Interviewer: The target is mediator of RNA polymerase II transcription subunit 18-like, from Protostomia, possibly just one domain: MMSEFWNTAITAQVIPFQEWLMQGSVMNQQRETLKHRLEGLCDNTENGDETFVDHEMVYSLRNGDNSVTLHVRTALDHPDMPWHLRYVGSDMNKVDNIIVRSYIEAAVSKNISKFLTDMGFSLDYEYVAKGFLFRRGKMKVTVSTIFKMTLPGSTDLHNLEQVSGSHLVELSVMTSKTEQIEQDMKNFAEQLKPLVSLEKLDHRLLAN

The starting binder is a nanobody, numbered sequentially rather than by an antibody scheme: EVQLVESGGGLVQAGGSLRLSCVASGITIRDDFIAWYRQPPGNERDWVATIFGRSIFYADSVKGRFTVSRDNAKNTLYLQMNSLEPEDTATYYCWDTDNNIWGQGTLVTVSS

Here is the predicted structure of the unmutated complex.
């Protein structure tokens, strides 16, 4: 069980929400077509698509049979922005193609990595994700390419190697509650077929 | 087939300007990390700049002097080089990081 000290350090200054998530993948051949479909379906402005180049660091703390996983994220293309710490719970939805999990997210300083290491967390894996972000109402869609670092700890773009020839597609909603979210997500996912089929995917692809 | 072709190199006096082009085929350059590298005579390739989306990353040695831009309709990447110095003399390459494809390079010579 995680101590009350850890809970306070992780959860401060956020409102607990649920993340509703569906995932799929596309190959290079379909990525441009999918992007055009999303541009037509989503609320993106005339300023063009929002892009990201994020360094994701996944930390864990094992305490007996339990483990706690935290994600630290920083935007490499916006180094002046705060870093983000994220905790996500286990999937609560056993019978559907949608992952539903609690999550807590807070803005943190770059000192968070040392803080986590001093508290006993170890870095499990890290990667760089670059991609495009689309929004429609409460729904967010990302199409991202995942890179591993060929030099440990280096985020220099010339030291990155693409993990696979496929690109991750994620449809998500962050919400405190609504019974209409499931149907809205399923309806939107149908509009992306046959370019991509969204479902629960095994997240272990990113651990490699 | 993915192909990158650089052009626009040549001889220029110190303090001058030059604009390089990188024309891509077989990919959409908007979707990839596309980089400029340079190789000075007798030396290793050095990173110059990378573009993805609206984000552009520059090596410290060229910040403020070099500017990257992209024309998506022509599938072409540009490198505008201003205030050129003799140490900028190199063969300049473009590189698609996602597909690991290099162009053939274009030679830039800056005379003192």
């Amino acid at each position: 069980m995680m101590s009350e000290f850890w809970n306070t350090a992780i959860t401060a200054q956020v409102i607990p929400f649920q993340e509703w998530l569906m995932q799929g993948s596309v190959m290079n051949q379909q990525r441009e077509t999918l992007k055009h479909r999303l541009e037509g379906l989503c609320d993106n402005t005339e300023n063009g698509d929002e892009t990201f180049v994020d360094h994701e660091m996944v930390y864990s703390l094992r305490n007996g049979d339990n483990s706690v996983t935290l994600h630290v994220r920083t935007a490499l293309d916006h180094p002046d922005m705060p870093w983000h710490l994220r905790y996500v719970g286990s999937d609560m939805n056993k019978v559907d193609n949608i992952i539903v999990r609690s999550y807590i997210e807070a803005a943190v300083s770059k000192n968070i990595s040392k803080f986590l290491t001093d508290m006993g967390f170890s870095l499990d894996y890290e990667y760089v994700a670059k991609g495009f972000l689309f929004r429609r109402g409460k729904m967010k869609v990302t199409v991202s390419t995942i890179f591993k670092m060929t030099l440990p700890g280096s985020t220099d773009l010339h030291n990155l190697e693409q993990v696979s020839g496929s690109h991750l597609v994620e449809l998500s909603v962050m919400t405190s509650k609504t019974e209409q979210i499931e149907q809205d997500m399923k309806n939107f996912a149908e509009q992306l077929k046959p370019l991509v089929s969204l479902e629960k995917l095994d997240h272990r692809l990113l651990a490699n | 087939e993915v192909q990158l072709v650089e052009s626009g190199g040549g001889l220029v006096q110190a303090g001058g300007s030059l604009r390089l082009s990188c024309v891509a085929s077989g990919i959409t350059i908007r979707d990839d990390f596309i980089a400029w590298y340079r190789q000075p005579p007798g030396n290793e390739r050095d990173w110059v700049a990378t573009i993805f989306g609206r984000s552009i990353f520059y090596a410290d040695s060229v910040k403020g002097r070099f500017t990257v831009s992209r024309d998506n309709a022509k599938n072409t990447l540009y490198l505008q080089m201003n205030s050129l110095e003799p140490e900028d003399t190199a063969t300049y390459y473009c590189w698609d990081t996602d597909n690991n494809i290099w162009g053939q390079g274009t030679l830039v010579t800056v005379s003192s």

Where does it sit?

Designer: Against a patch of strands, loops and a helix. The binder's CDR1 faces the target's charged Arg31, Glu32 and Lys35, while CDR2 covers a more hydrophobic surface including Val53, Leu76 and Phe132. CDR3 reaches the target's Lys130. The structures and every change in binding are computed predictions, unconfirmed by measurement.

Interviewer: In the first trial, how would a binder carrying R30D and F52Y fare against the start?

Designer: Likely far worse. The binder's Arg30 sits near the target's like-charged Lys35, and its Phe52 rests against the target's Thr51, Val53, Lys130, Gly131 and Phe132. The variant cannot be placed reliably. The added hydroxyl may fit poorly, or Asp30 may repel the target's Glu32, but the effects cannot be separated.

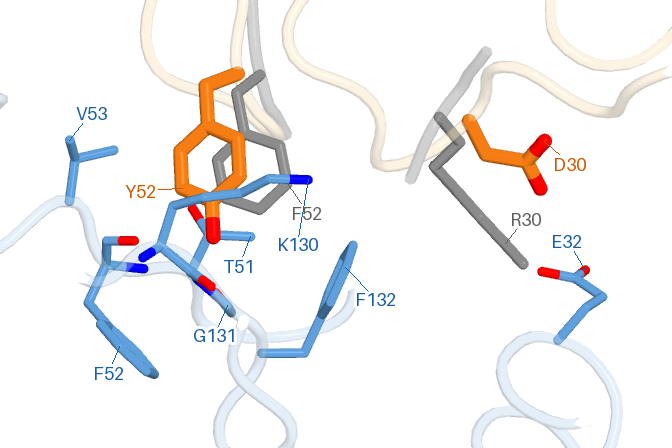
R30D and F52Y overlaid on the earlier pose near the target's Glu32, Val53 and Phe132, with old side chains gray, new ones orange and target residues blue. Here and below, any dashes link polar atoms that lie close in one sampled model; the text goes by what most predictions agree on, which may be fewer bonds.

Interviewer: Does I34V undermine what the starting design does well?

Designer: Yes, it is predicted to. Ile34 in CDR1 makes no lasting target contact, and with valine the pose becomes uncertain. Contacts don't explain this; perhaps the lost methyl group supports the binder's own fold.

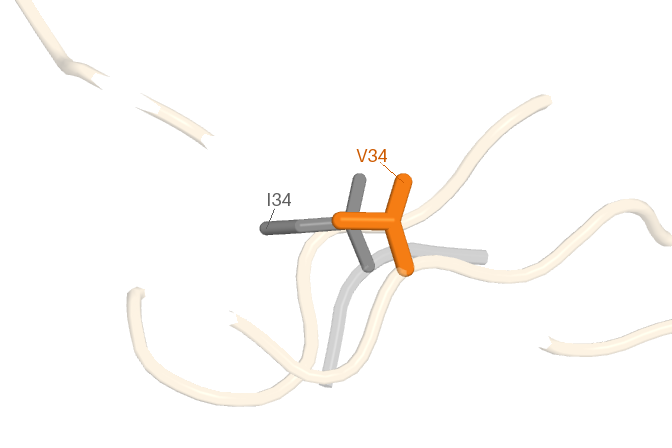
I34V, with no target residue near enough to draw.

Interviewer: How does D98S change affinity?

Designer: It probably lowers it sharply. Asp98 in CDR3 forms a salt bridge with the target's Lys130. Serine has no charge to offer, which may be why no dependable pose emerges.

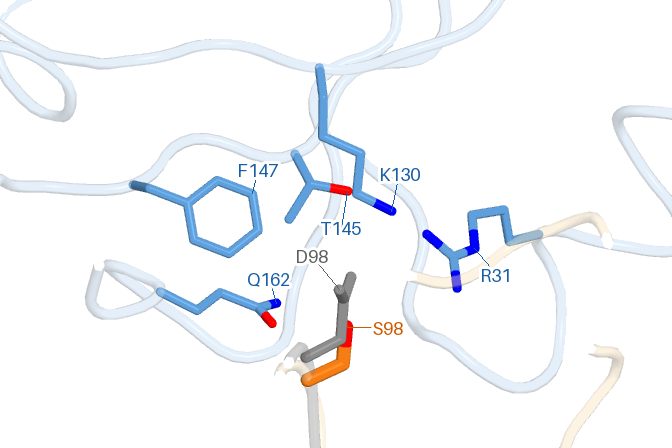
D98S overlaid on the earlier pose, near the target's Lys130, Thr145 and Phe147.

Interviewer: I need a binder at least as good as the best design so far. Does R30K clear that bar?

Designer: Yes, it is predicted to roughly match it. Lysine keeps the positive charge beside the target's Lys35, so little changes. Arg30 stays.

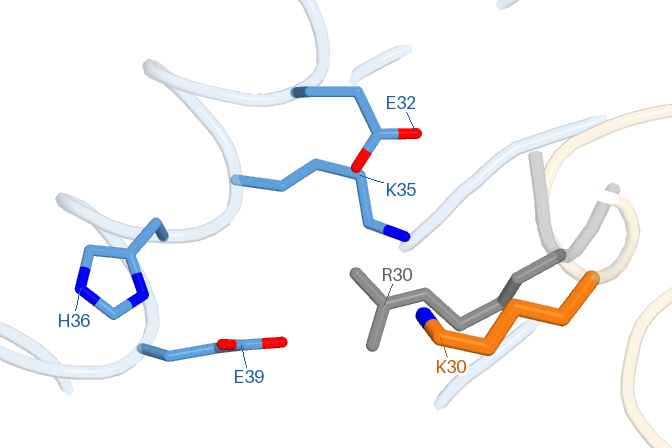
R30K near the target's Glu32 and Lys35.

Interviewer: Do R54G and T97M together leave binding unchanged?

Designer: No, predicted binding goes down. In CDR3, Met97 reaches the target's Leu160, where threonine had no stable contact. But in CDR2, glycine loses Arg54's hydrogen bond to the backbone of the target's Asn47, and neighbouring Ser55 loses its bond to the target's Asp77. Those losses may outweigh the new packing.

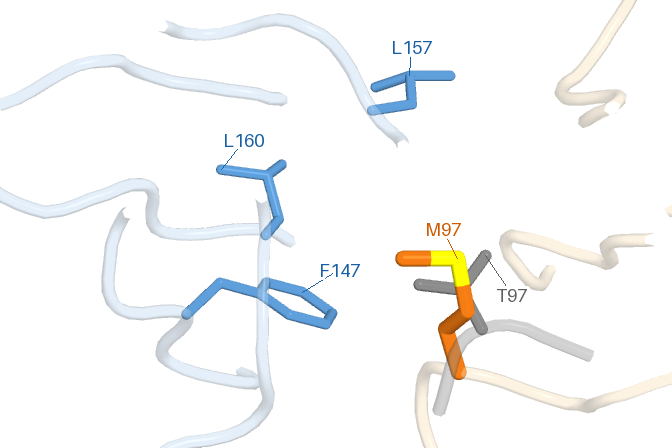
T97M near the target's Phe147, Leu157 and Leu160.

Interviewer: How would the binder fare with D31Y?

Designer: Likely worse. Despite lying near the target's Glu32, the binder's Asp31 forms a salt bridge with Lys35 and a backbone hydrogen bond to Lys130. Tyrosine is bulky and uncharged, and leaves the binder's placement unclear.

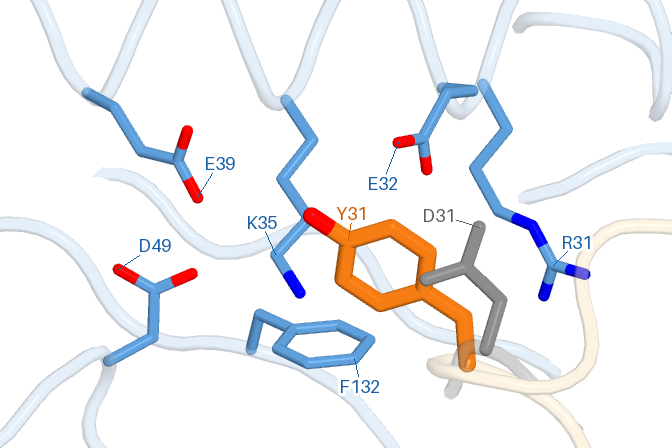
D31Y overlaid on the earlier pose, near the target's Glu32, Lys35 and Phe132.

Interviewer: Does D32W undermine the best design so far?

Designer: Yes, severely, by the prediction. The binder's Asp32 pairs with the target's Arg31, and with tryptophan there is no convincing pose. Either the lost charge or the large ring could be responsible.

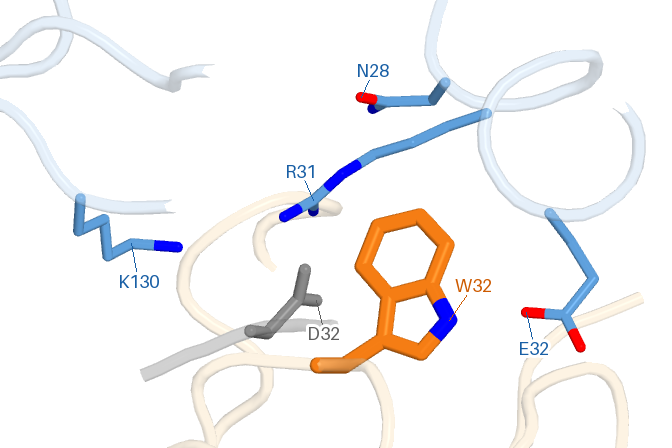
D32W near the target's Arg31, Glu32 and Lys130.

Interviewer: What does D31Q do to affinity?

Designer: It probably lowers it greatly, and the pose is again unresolved. Glutamine is polar but, like tyrosine, cannot form a salt bridge with the target's Lys35. That suggests polarity alone is not enough here.

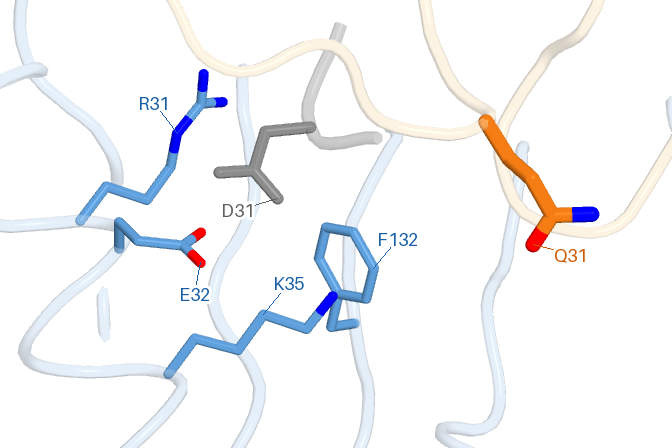
D31Q overlaid on the earlier pose, near the target's Arg31, Glu32 and Lys35.

Interviewer: Is N100K at least as good as the best design so far?

Designer: Yes, it is predicted to surpass it by a wide margin. Asn100 in CDR3 has no regular partner, whereas the longer, positive lysine forms a salt bridge with the target's Glu161. That pairing plausibly explains the gain, and Lys100 is carried forward.

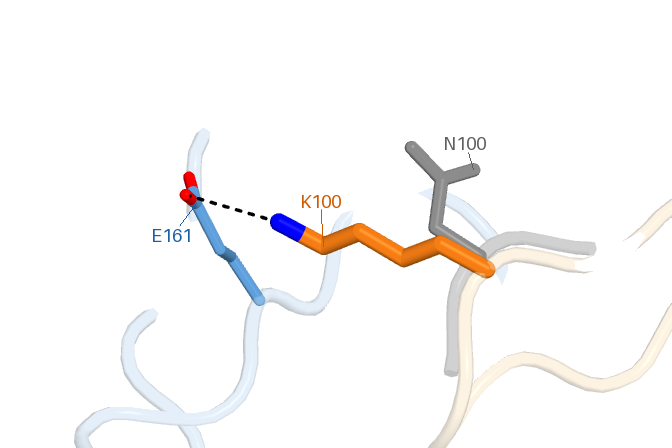
N100K beside the target's Glu161.

Interviewer: Do I29L, F33L and F57M leave binding where it is?

Designer: No, predicted binding goes up, and all three are kept. Position 29 stays off the interface. Leu33 in CDR1 holds the target's Val53 and Leu157 but gives up phenylalanine's contacts with Phe147 and Leu160. Met57 in CDR2 keeps the target's Leu76 and Asp77 but releases Leu157.

Elsewhere, the binder's Arg30 pairs with the target's Glu32, Thr97 meets Phe147, and Trp95 replaces Trp47 against His158, though Lys100 loses its salt bridge. Smaller side chains may let the binder settle differently, but no single substitution can take the credit.

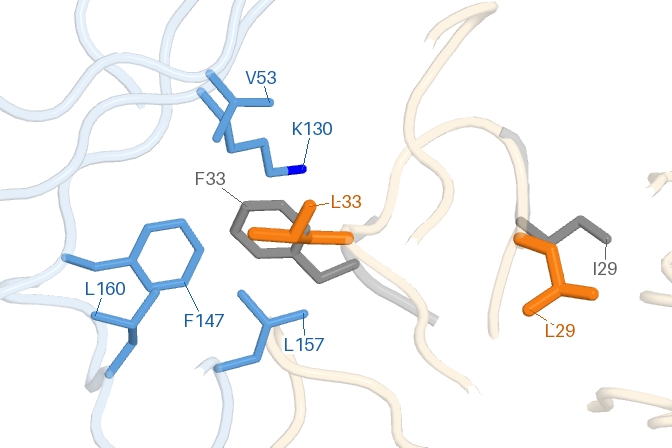
F33L and I29L, with the target's Val53, Phe147, Leu157 and Leu160.

Interviewer: How would D31P compare with this design?

Designer: Likely worse. The binder shifts pose, and Pro31 retains none of aspartate's contacts with the target's Lys35 and Lys130. Proline lacks both the charge and a backbone NH, and it constrains the loop; any of these could matter.

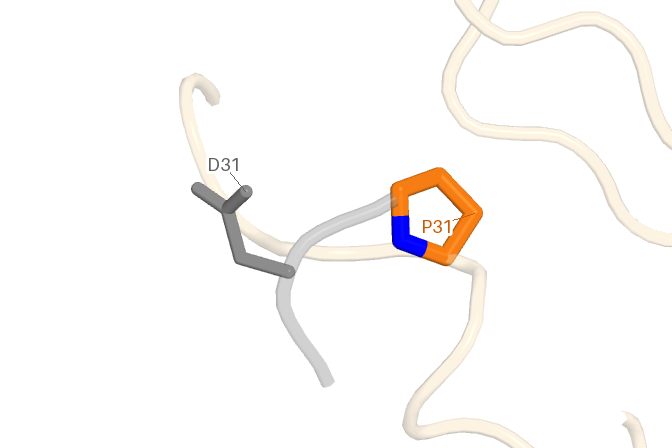
D31P with the old binder overlaid on the new pose and no target residue within drawing range.

Interviewer: Does I56K undermine the best design so far?

Designer: No, it is predicted to build on it, so Lys56 is kept. Ile56 in CDR2 has no persistent contact, and lysine only grazes the target's Asp77. The binder's Asp31 gains packing against the target's Phe132, while Tyr37 hydrogen-bonds to the His158 backbone and Ser55 to Thr51. Arg54 loses its bond to the target's Asn47, and Thr97 leaves Leu157. Charge attraction may help, but the contacts offer no clear cause.

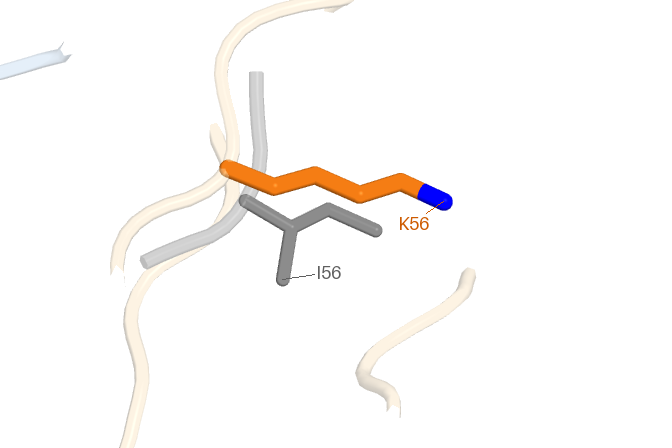
I56K, with no target residue close enough to show.

Interviewer: How do T50F and G53A change affinity?

Designer: They probably raise it, and both are carried forward. In CDR2, Thr50 touches only the target's Leu157, while phenylalanine also covers Leu76 and Asp77. Ala53 sits against the target's Thr51, which glycine merely brushes. The binder's Met57 reaches Pro79 and Lys100 regains Glu161, though Leu33 leaves Lys130 and Ser55 loses its bond to Thr51. Fuller packing is a plausible reason, without crediting either substitution alone.

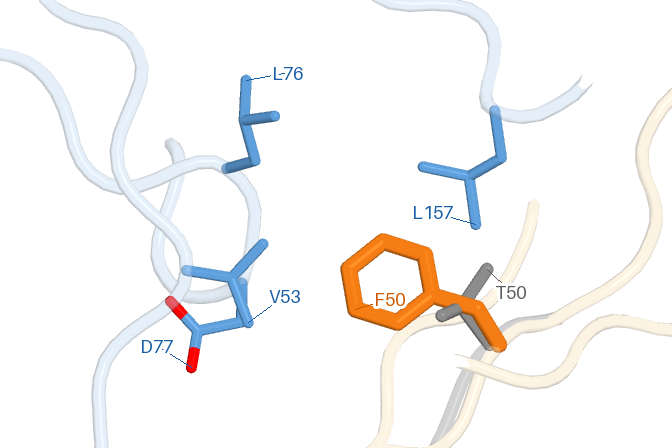
T50F near the target's Val53, Leu76, Asp77 and Leu157.

Interviewer: Does a variant with R54K, T97I and D98I at least match that?

Designer: No, it is expected to fall far short, with no trustworthy pose. Beforehand, the binder's Arg54 lies against the target's Asn47, Thr97 against Phe147 and Leu160, and Asp98 pairs with Lys130. Losing that salt bridge is the leading suspect given D98S, but the other substitutions may contribute.

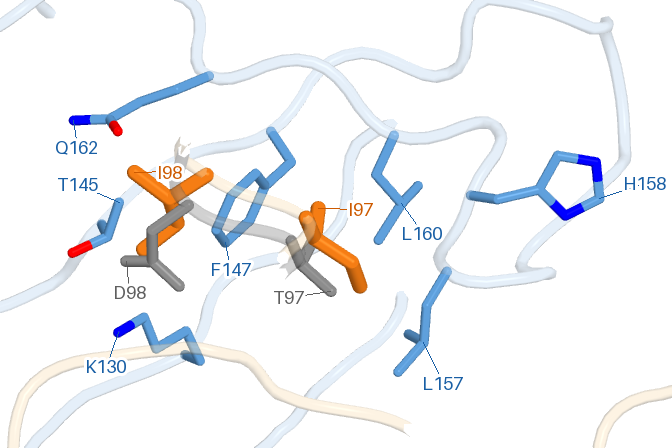
T97I and D98I overlaid on the earlier pose, near the target's Lys130, Phe147 and Leu160.

Interviewer: Does A53V leave binding unchanged?

Designer: Yes, about unchanged in the prediction. Valine keeps the target's Thr51 and adds Phe132, but the binder's Arg54 comes away from Asn47. Gain and loss may cancel, and Ala53 stays.

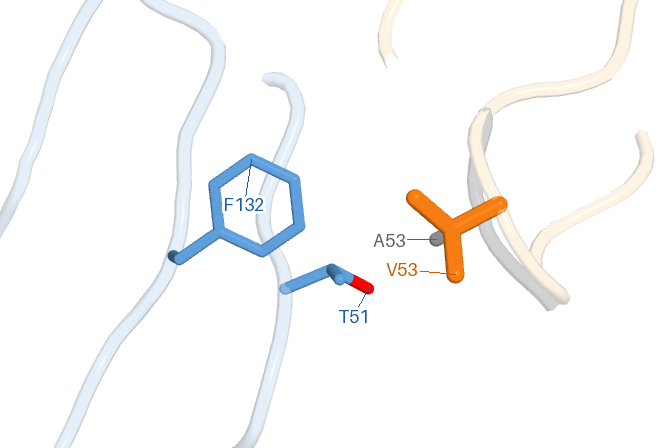
A53V beside the target's Thr51 and Phe132.

Interviewer: How would the binder fare with R30F, F50L and R54N?

Designer: Likely on par, so none is adopted. Phe30 trades the salt bridge with the target's Glu32 for packing on Asn47, Gly48 and Phe132. Leu50 keeps the target's Leu157 but loses Leu76 and Asp77. Asn54 swaps contact with the target's Asn47 for a hydrogen bond to the Gly48 backbone. These exchanges seem to balance.

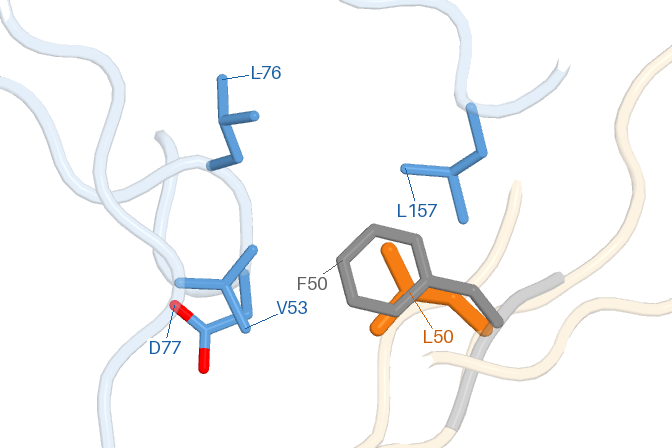
F50L near the target's Leu76, Asp77 and Leu157.

Interviewer: Which design comes out best overall?

Designer: The one carrying I29L, F33L, T50F, G53A, I56K, F57M and N100K. It is predicted to bind far better than the start, with a confidently modelled interface.

Its sequence is: EVQLVESGGGLVQAGGSLRLSCVASGITLRDDLIAWYRQPPGNERDWVAFIFARSKMYADSVKGRFTVSRDNAKNTLYLQMNSLEPEDTATYYCWDTDNKIWGQGTLVTVSS

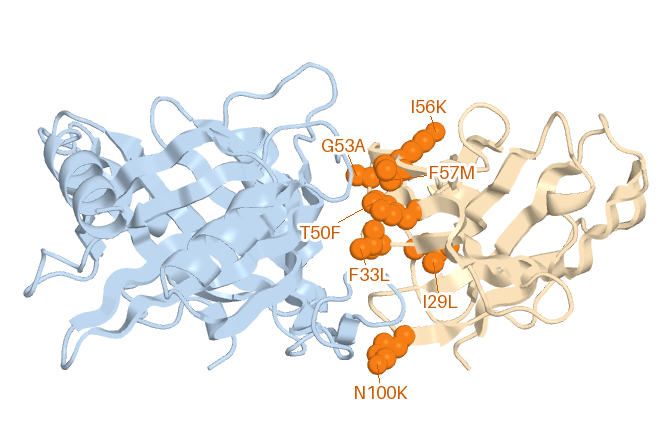
The whole final complex, with the target pale blue, the binder pale orange and side chains that differ from the start as orange spheres.

Interviewer: What does this target want from a binder?

Designer: The predictions favor complementary charges around a hydrophobic patch. They favor aspartate at binder positions 31 and 98, facing the target's Lys35 and Lys130, and lysine at 100, facing Glu161. Lysine also suits 56, for less clear reasons.

For packing, they favor the binder's Phe52 against the target's Val53 and Phe132, Phe50 and Leu33 on Leu157, Met57 near Pro79, and alanine or valine at 53 against Thr51, although most of these are never tested alone. The binder's Tyr37, Trp95, Thr97 and Trp102 line the target's stretch from Asp156 to Leu160, and Ser55 hydrogen-bonds to Asp77.

Positions 30 and 54 appear to allow some variation. The predictions argue against removing the charge at 31 or 98, shortening Ile34 to valine, or putting tryptophan at 32, even though Asp32's salt bridge is absent from the final model.